Reading the interface of a minibinder for a peptidase M15C domain

The target is a peptidase M15C domain-containing protein from Actinomycetes: MSETPSPAPSPAGPPDFSAKVSPVTAKDLPHSWRPGCPVPPSRLRKVTMTYWGFDKKAHTGELIVNSAVTDDVTAIFRRLYEWRYPIARMRPVDAYRGSDFDSIEAANTSAFNCRAVTGGTGWSKHSYGRAIDLNPRENPWVEPDGSVAHGNARKFARRPLQAPGVINPGDRVVRLFAKYGWEWGGLFAGAKDYQHFSKGGG

The starting binder has 75 residues: LKKNLTPEEQPLLARMIRYFLMQMREDARELEKILKNFEKGIGGAEAAFAALEGRLSAIEADVAQFREDLKRKFG

The predicted pose of the binder on its target:
Amino acid sequence: MSETPSPAPSPAGPPDFSAKVSPVTAKDLPHSWRPGCPVPPSRLRKVTMTYWGFDKKAHTGELIVNSAVTDDVTAIFRRLYEWRYPIARMRPVDAYRGSDFDSIEAANTSAFNCRAVTGGTGWSKHSYGRAIDLNPRENPWVEPDGSVAHGNARKFARRPLQAPGVINPGDRVVRLFAKYGWEWGGLFAGAKDYQHFSKGGG
Amino acid sequence: LKKNLTPEEQPLLARMIRYFLMQMREDARELEKILKNFEKGIGGAEAAFAALEGRLSAIEADVAQFREDLKRKFG
């Protein structure tokens, strides 16, 4: 008669990074996708992965992205986790009924959201699943006159600013995204979109 | 939509209006770029109409989302 020993308790400390890529359907995207969007659900993926929180704990979050960029996203967020770059939360915008305003108010890191209603050519880069808004409270959209919409983000408007989750020109976060061909919105002319990373020209 | 706002709802509405205003300002800047390119002869009328259609589509989506957000928060 042999006994199987109980597994030892996990050592104190955060778990290893993990990621899982899974398909999505229209039923998974009730607020962020509709007929007429430029990318069908079959070309989108849910990437479920570990992230580091501002509470100094490991969390699991999800991004909806284009199937063409899942390897990029996995590799990038693995490094962010290894660096203990803090993320407040990471949920599909469907958790906020497709509202970018509510997602930003919650400091939610997000990606896919299809906002065009008819077949034009001027779609948001988020409508292709090739754009990520990272820590939108710490990295706000700032008008040329310095104004921001969200009250909880006002103190994060200036650059350079050394604080957890804040992204500055030349930071390793910016270089990490650039390594995989992603452009940072903090270098845009005019208004600065410090949360924004996109691949494919936008 | 409700007629009276709580002290918590007043600043929320202000933030929502400010966010929508920022979206409209960005749209205005993009329209100015379309106008400049057209006046400089860059891409001709076909390029200008395509860019306009895309910008109009983006504006329509932003308006629809803002109206929905207002109903959800204050309806």

The site on the target combines a short helix, bearing Phe101, Asp102, Ile104 and Glu105, with loops that include Arg97, Ser99, Arg115, Trp141, Glu143, Ala149 and His150. The binder's first helix lies against Phe101, Trp141 and Ala149, while its second passes Arg97, Asp102 and Arg115. All structures and outcomes here are computed predictions, and none comes from an experiment. Each round makes one or more mutations in the parent, the best binder so far, and compares the variant with it.

1. Would the Arg72→Tyr variant be a stronger or a weaker candidate for binding the target? Stronger, the prediction says. Arg72, on the binder's second helix, forms a salt bridge with the target's Asp102 but also lies against the target's Arg97, another positive charge. Tyrosine gives up the bridge and keeps the contact with Arg97. A neutral aromatic ring is plausibly a better neighbor for that arginine, enough to outweigh both the bridge and a lost contact between binder Tyr19 and target His150. Tyr72 is carried forward.

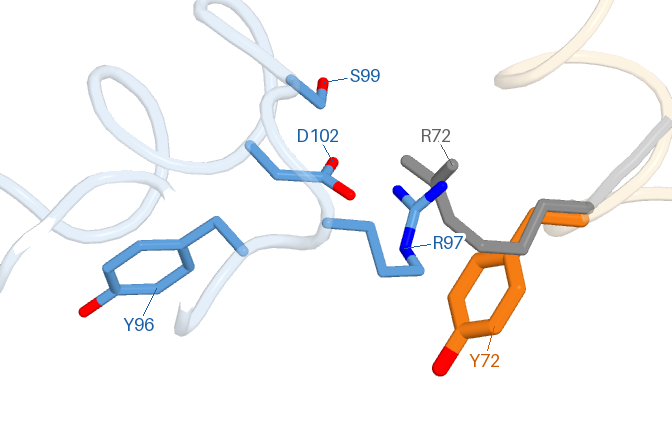
Arg72→Tyr near the target's Tyr96, Arg97, Ser99 and Asp102, with the old side chain in gray, the new one in orange and target residues in blue. Only one of the repeated predictions is pictured each time, with dashes for its possible hydrogen bonds; some don't hold up in repeat predictions, and the text doesn't count them.

2. Is Tyr19→Ser tolerated without loss of affinity? No, predicted affinity falls. From the binder's first helix, Tyr19 reaches across the target's Phe101, Ile104 and Ala149. Serine reaches only Phe101, and the binder's nearby Met22 also loses contact with the target's Trp141. The likely explanation is that a small polar side chain leaves much of this nonpolar patch uncovered. The parent keeps Tyr19.

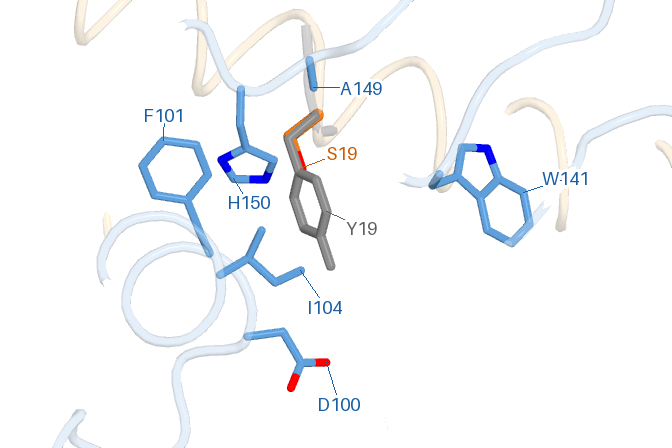
Tyr19→Ser among the target's Asp100, Phe101, Ile104, Trp141, Ala149 and His150.

3. Is it correct to say that the Glu68→Pro variant outperforms the parent in binding the target? No, it is predicted to do far worse, and no reliable bound arrangement emerges. The binder's Glu68 only grazes the target's Arg97, so there is little direct contact to lose. However, it sits within the second helix, and proline lacks the backbone NH that helical hydrogen bonding requires. A distorted helix is the probable cause, and the mutation is dropped.

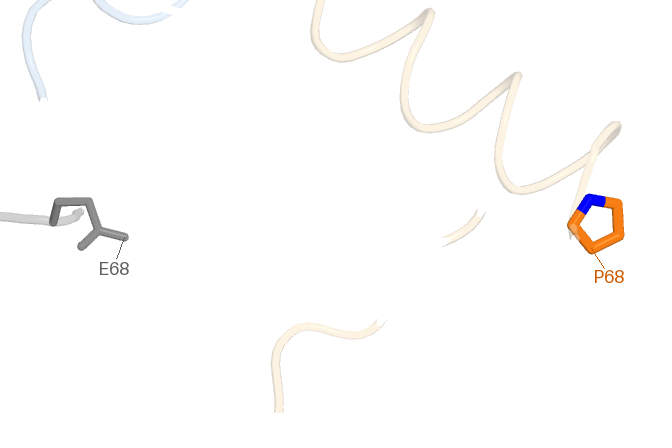
Glu68→Pro laid onto the parent's pose, with no target residue close enough to be drawn.

4. Would Tyr19→Lys/Asp69→Glu make a stronger or a weaker candidate? A much weaker one in the model, which cannot place it confidently on the target. Lysine would bring a charge to the nonpolar patch that binder Tyr19 covers. On the second helix, Asp69 forms a salt bridge with the target's Arg97 and a hydrogen bond with Ser99, while lying close to the like-charged Asp102. The longer glutamate might upset that balance. Round 2 makes the loss of tyrosine a suspect, but the two effects cannot be separated, and neither mutation is kept.

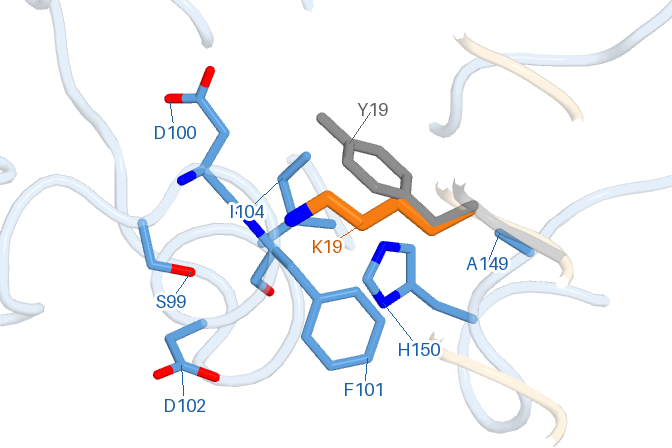
Tyr19→Lys laid onto the parent's pose, near the target's Ser99, Asp100, Phe101, Asp102, Ile104, Ala149 and His150.

5. Is Glu26→Leu tolerated without loss of affinity? No, the predicted loss is large, and the complex no longer has a dependable pose. Glu26, on the binder's first helix, rests against the target's Trp141. Leucine would seem a natural partner for tryptophan, so the contacts do not explain this result. Glutamate's shape or polar tip may matter in a way they do not reveal. Glu26 stays.

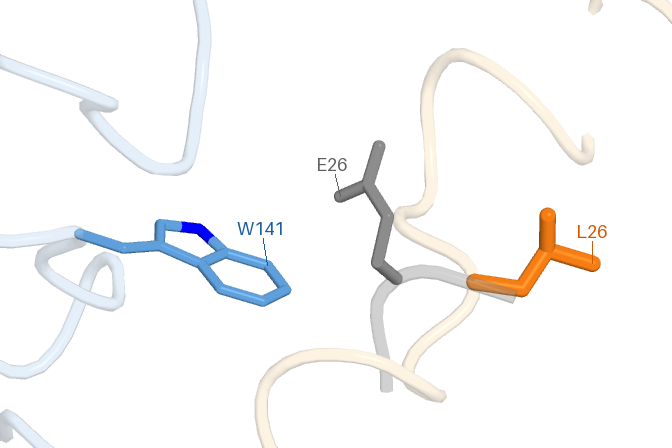
Glu26→Leu laid onto the parent's pose, beside the target's Trp141.

6. Does Arg15→Val/Arg18→Asn outperform the parent in binding the target? No, it is expected to underperform. Both positions lie on the binder's first helix. Arg15 contacts the target's Phe101 and His150 and forms a salt bridge with Glu105, whereas valine retains only Phe101. Arg18 leans on the target's Ala149, whereas asparagine merely brushes Val148 and Ala149. Binder Tyr19 regains its contact with His150, apparently too little to compensate. Shorter reach at either position could be responsible, and the parent keeps both arginines.

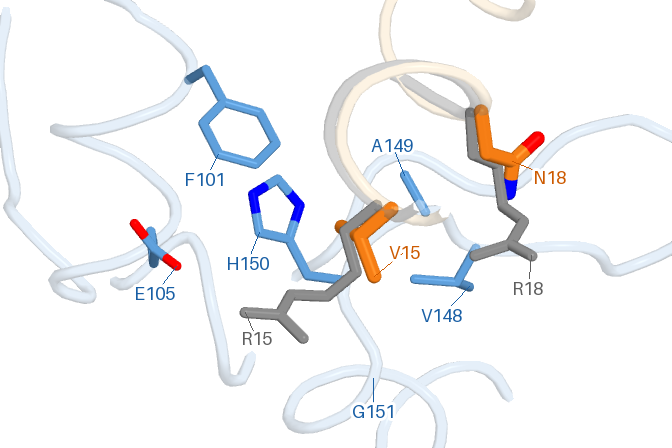
Arg15→Val/Arg18→Asn near the target's Phe101, Glu105, Val148, Ala149, His150 and Gly151.

7. Would Ser57→Gly make a stronger or a weaker candidate? Stronger, by the prediction. Ser57, on the binder's second helix, forms a hydrogen bond with the target's Thr118, while glycine has only a faint contact with Ala116. Elsewhere, binder Tyr19 gains contact with target Trp141 and binder Glu53 with target Gly120, although the salt bridge from binder Asp62 to target Arg115 disappears. Glycine usually destabilizes helices, but removing this side chain may let the binder settle more comfortably against the target's loops. Gly57 joins Tyr72 in the parent.

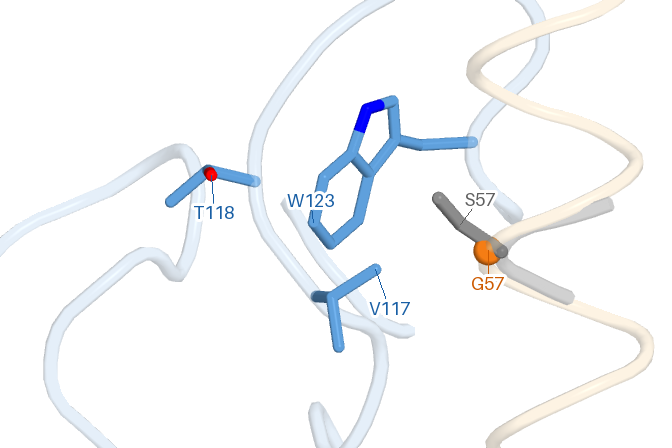
Ser57→Gly beside the target's Val117, Thr118 and Trp123.

8. Is Arg18→Lys tolerated without loss of affinity? Yes, predicted affinity is essentially unchanged. The binder's Arg18 rests on the target's Ala149, close to the like-charged Arg154. Lysine keeps the Ala149 contact without that close approach. Among the shifts nearby, binder Arg25 gains a salt bridge with target Glu143, and binder Met22 loses touch with target Val148. Either long side chain seems able to cover Ala149, and with no advantage to lysine, Arg18 remains.

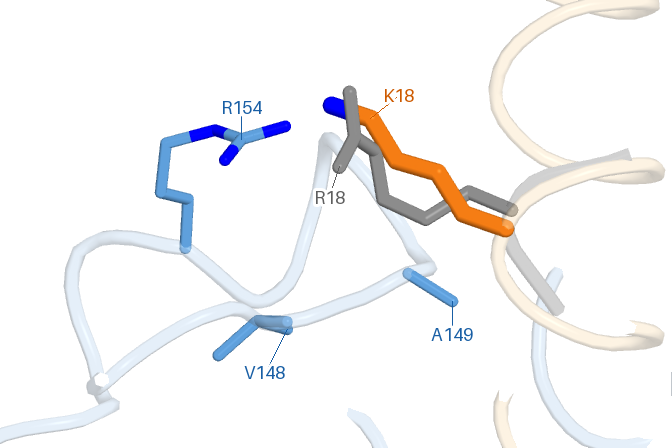
Arg18→Lys near the target's Val148, Ala149 and Arg154.

9. Is it correct to say that Arg25→Asn/Lys73→His outperforms the parent? Yes, it is predicted to bind better. On the binder's first helix, Arg25 only skims the target's Glu143, Asp145 and Ser147, while asparagine makes a hydrogen bond with Glu143. On the second, Lys73 has a salt bridge with the target's Asp102, which histidine replaces with a hydrogen bond and close packing. The binder's Tyr19 also recovers target His150 and its Asp62 recovers target Arg115, while its Glu53 loses Gly120 and its Gln65 loses a hydrogen bond to Arg115. Well-placed polar groups may suit these acids better than long, flexible cations, though neither mutation can be credited alone. Both are carried forward.

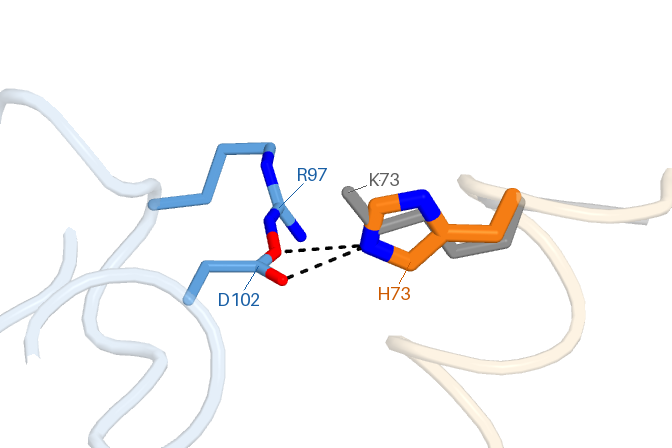
Lys73→His beside the target's Arg97 and Asp102.

10. Would Ala58→Met make a stronger or a weaker candidate? Neither, as the two appear equivalent in the prediction. Ala58, on the binder's second helix, has no lasting contact with the target. Methionine extends toward the target's Arg115, Ala116 and Ser124 but only brushes them, probably burying too little surface to help. The parent keeps alanine.

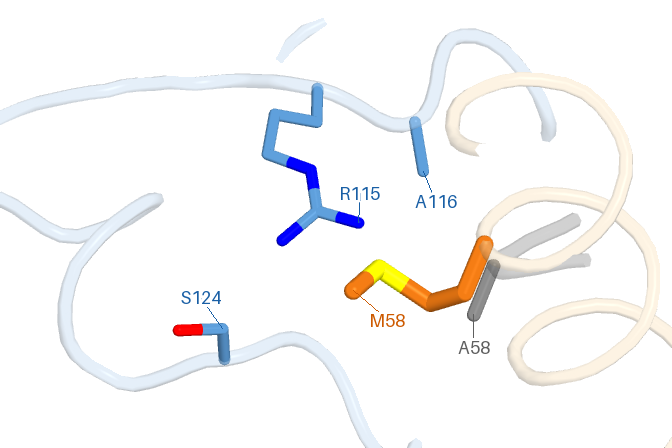
Ala58→Met near the target's Arg115, Ala116 and Ser124.

11. Is Ala14→Arg tolerated without loss of affinity? Yes, with computed affinity about the same. Position 14 is on the binder's first helix, next to the interface residue Arg15, yet neither alanine nor arginine makes persistent contact with the target. Adjacent residues in a helix point in different directions, so the new charge presumably sits in solvent. The mutation is not adopted.

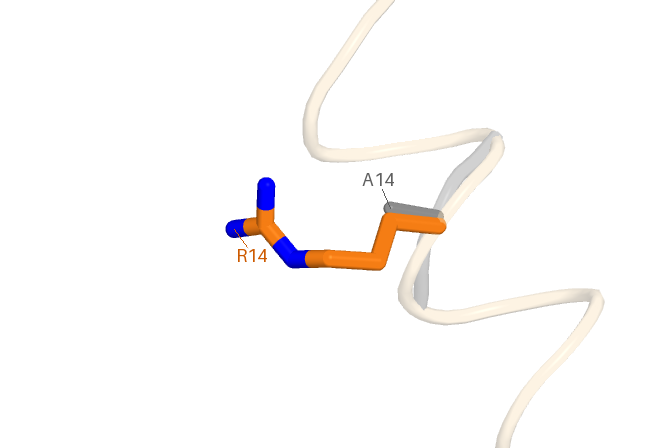
Ala14→Arg, with no target residue near enough to be drawn.

12. Does Glu53→Asp/Ala58→Met outperform the parent in binding the target? No, its predicted performance is on par. On the binder's second helix, Glu53 makes only glancing contact with the target's Gly119 and Gly120, whereas the shorter aspartate sits against Thr121 and forms a hydrogen bond with it. Met58 now rests on the target's Ser124, which alanine does not reach. These new contacts lie at the rim of the interface, where water may compete for the same groups and leave little net gain. The parent is unchanged.

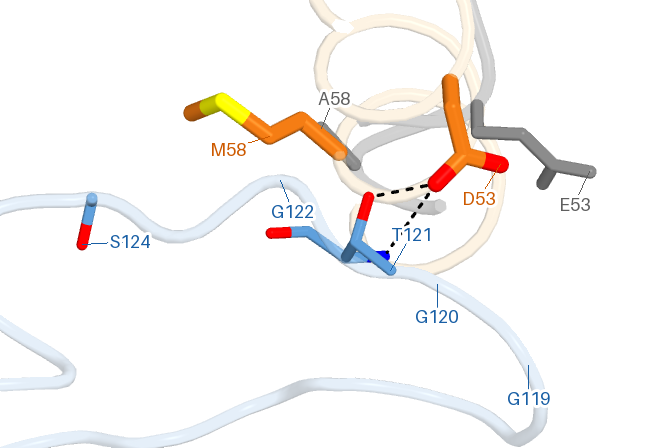
Glu53→Asp/Ala58→Met near the target's Gly119, Gly120, Thr121, Gly122 and Ser124.

13. Would Ala14→Arg/Ala58→Met make a stronger or a weaker candidate? Neither, since the model finds it comparable to the parent. The binder's Arg14 again has no stable partner, and Met58 this time grazes the target's Ala116 and Gly122. Methionine's contacts differ from one variant to the next, which suggests that it has no defined pocket to occupy. Both alanines stay.

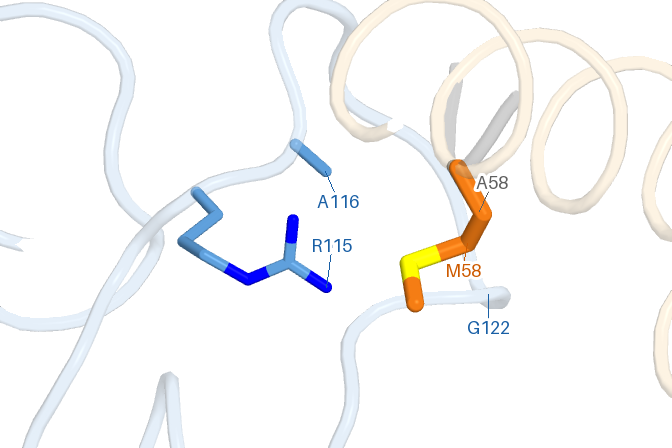
Ala58→Met near the target's Arg115, Ala116 and Gly122.

14. Is Arg29→Trp tolerated without loss of affinity? No, affinity is predicted to drop. Arg29, on the binder's first helix, forms a salt bridge with the target's Glu143. Tryptophan cannot supply that charge and finds no consistent contact of its own. The hydrogen bond from binder Asn25 to Glu143 is lost as well, suggesting that Arg29 helps organize a small polar network around this glutamate. Arginine is retained.

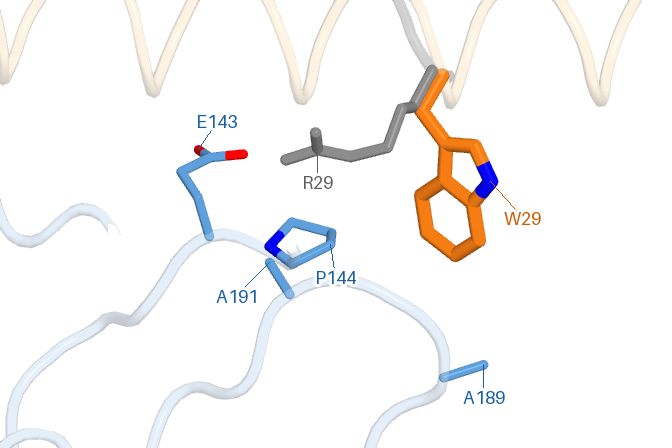
Arg29→Trp near the target's Glu143, Pro144, Ala189 and Ala191.

15. Is it correct to say that Ala50→Arg outperforms the parent? No, predicted binding is about level. Ala50, on the binder's second helix, lightly touches the target's Gly120 and Thr121. Arginine lies against Thr121, and a hydrogen bond forms between the two backbones. That bond makes no use of arginine's charge, and as in round 12, closer contact with Thr121 seems to add little. Ala50 stays.

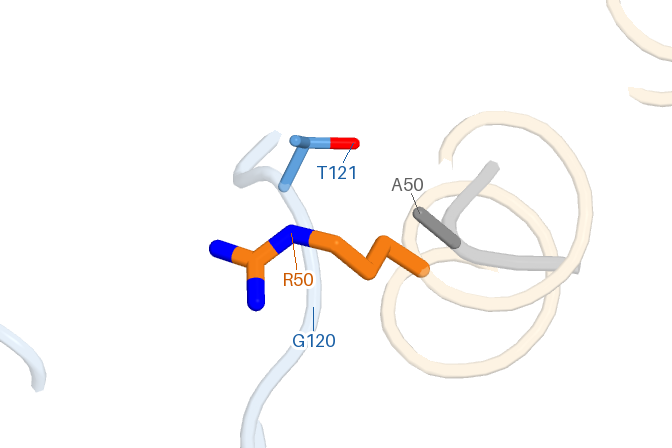
Ala50→Arg beside the target's Gly120 and Thr121.

The best design overall is the parent from round 9, carrying Arg25→Asn/Ser57→Gly/Arg72→Tyr/Lys73→His. Its modelled interface is confident, and it is predicted to be a far better binder than the starting design.

Its sequence is: LKKNLTPEEQPLLARMIRYFLMQMNEDARELEKILKNFEKGIGGAEAAFAALEGRLGAIEADVAQFREDLKYHFG

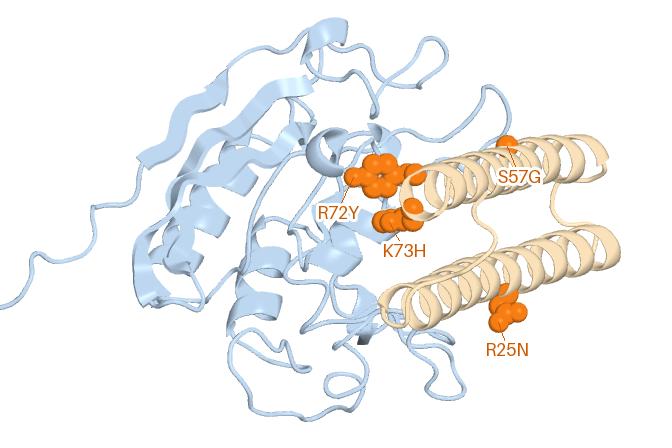
The final complex, with the target in pale blue, the binder in pale orange and the side chains that differ from the start as orange spheres.

What does this target want from a binder? The predictions favor a first helix that covers its nonpolar patch, with a large aromatic side chain at binder position 19 spanning the target's Phe101, Ile104, Trp141, Ala149 and His150. The binder's Leu12, Met16, Met22 and Gln23 add packing, although none is tested by mutation. Around them, the favored design has Glu26 against the target's Trp141, Arg15 paired with Glu105, a long side chain such as arginine or lysine at position 18 over Ala149, and Asn25 and Arg29 together at Glu143.

On the binder's second helix, the predictions favor glycine over serine at 57, tyrosine over arginine at 72 beside the target's Arg97, and His73 against Asp102, the last tested only together with Asn25. Binder Asp62 and Asp69 supply negative charges for the target's Arg115 and Arg97. The mutations tried at binder positions 14, 50, 53 and 58 make little difference, even when they add contacts. The predictions argue against shrinking Tyr19, shortening Arg15 and Arg18 together, placing proline at 68, combining Lys19 with Glu69, or replacing Glu26 with leucine or Arg29 with tryptophan.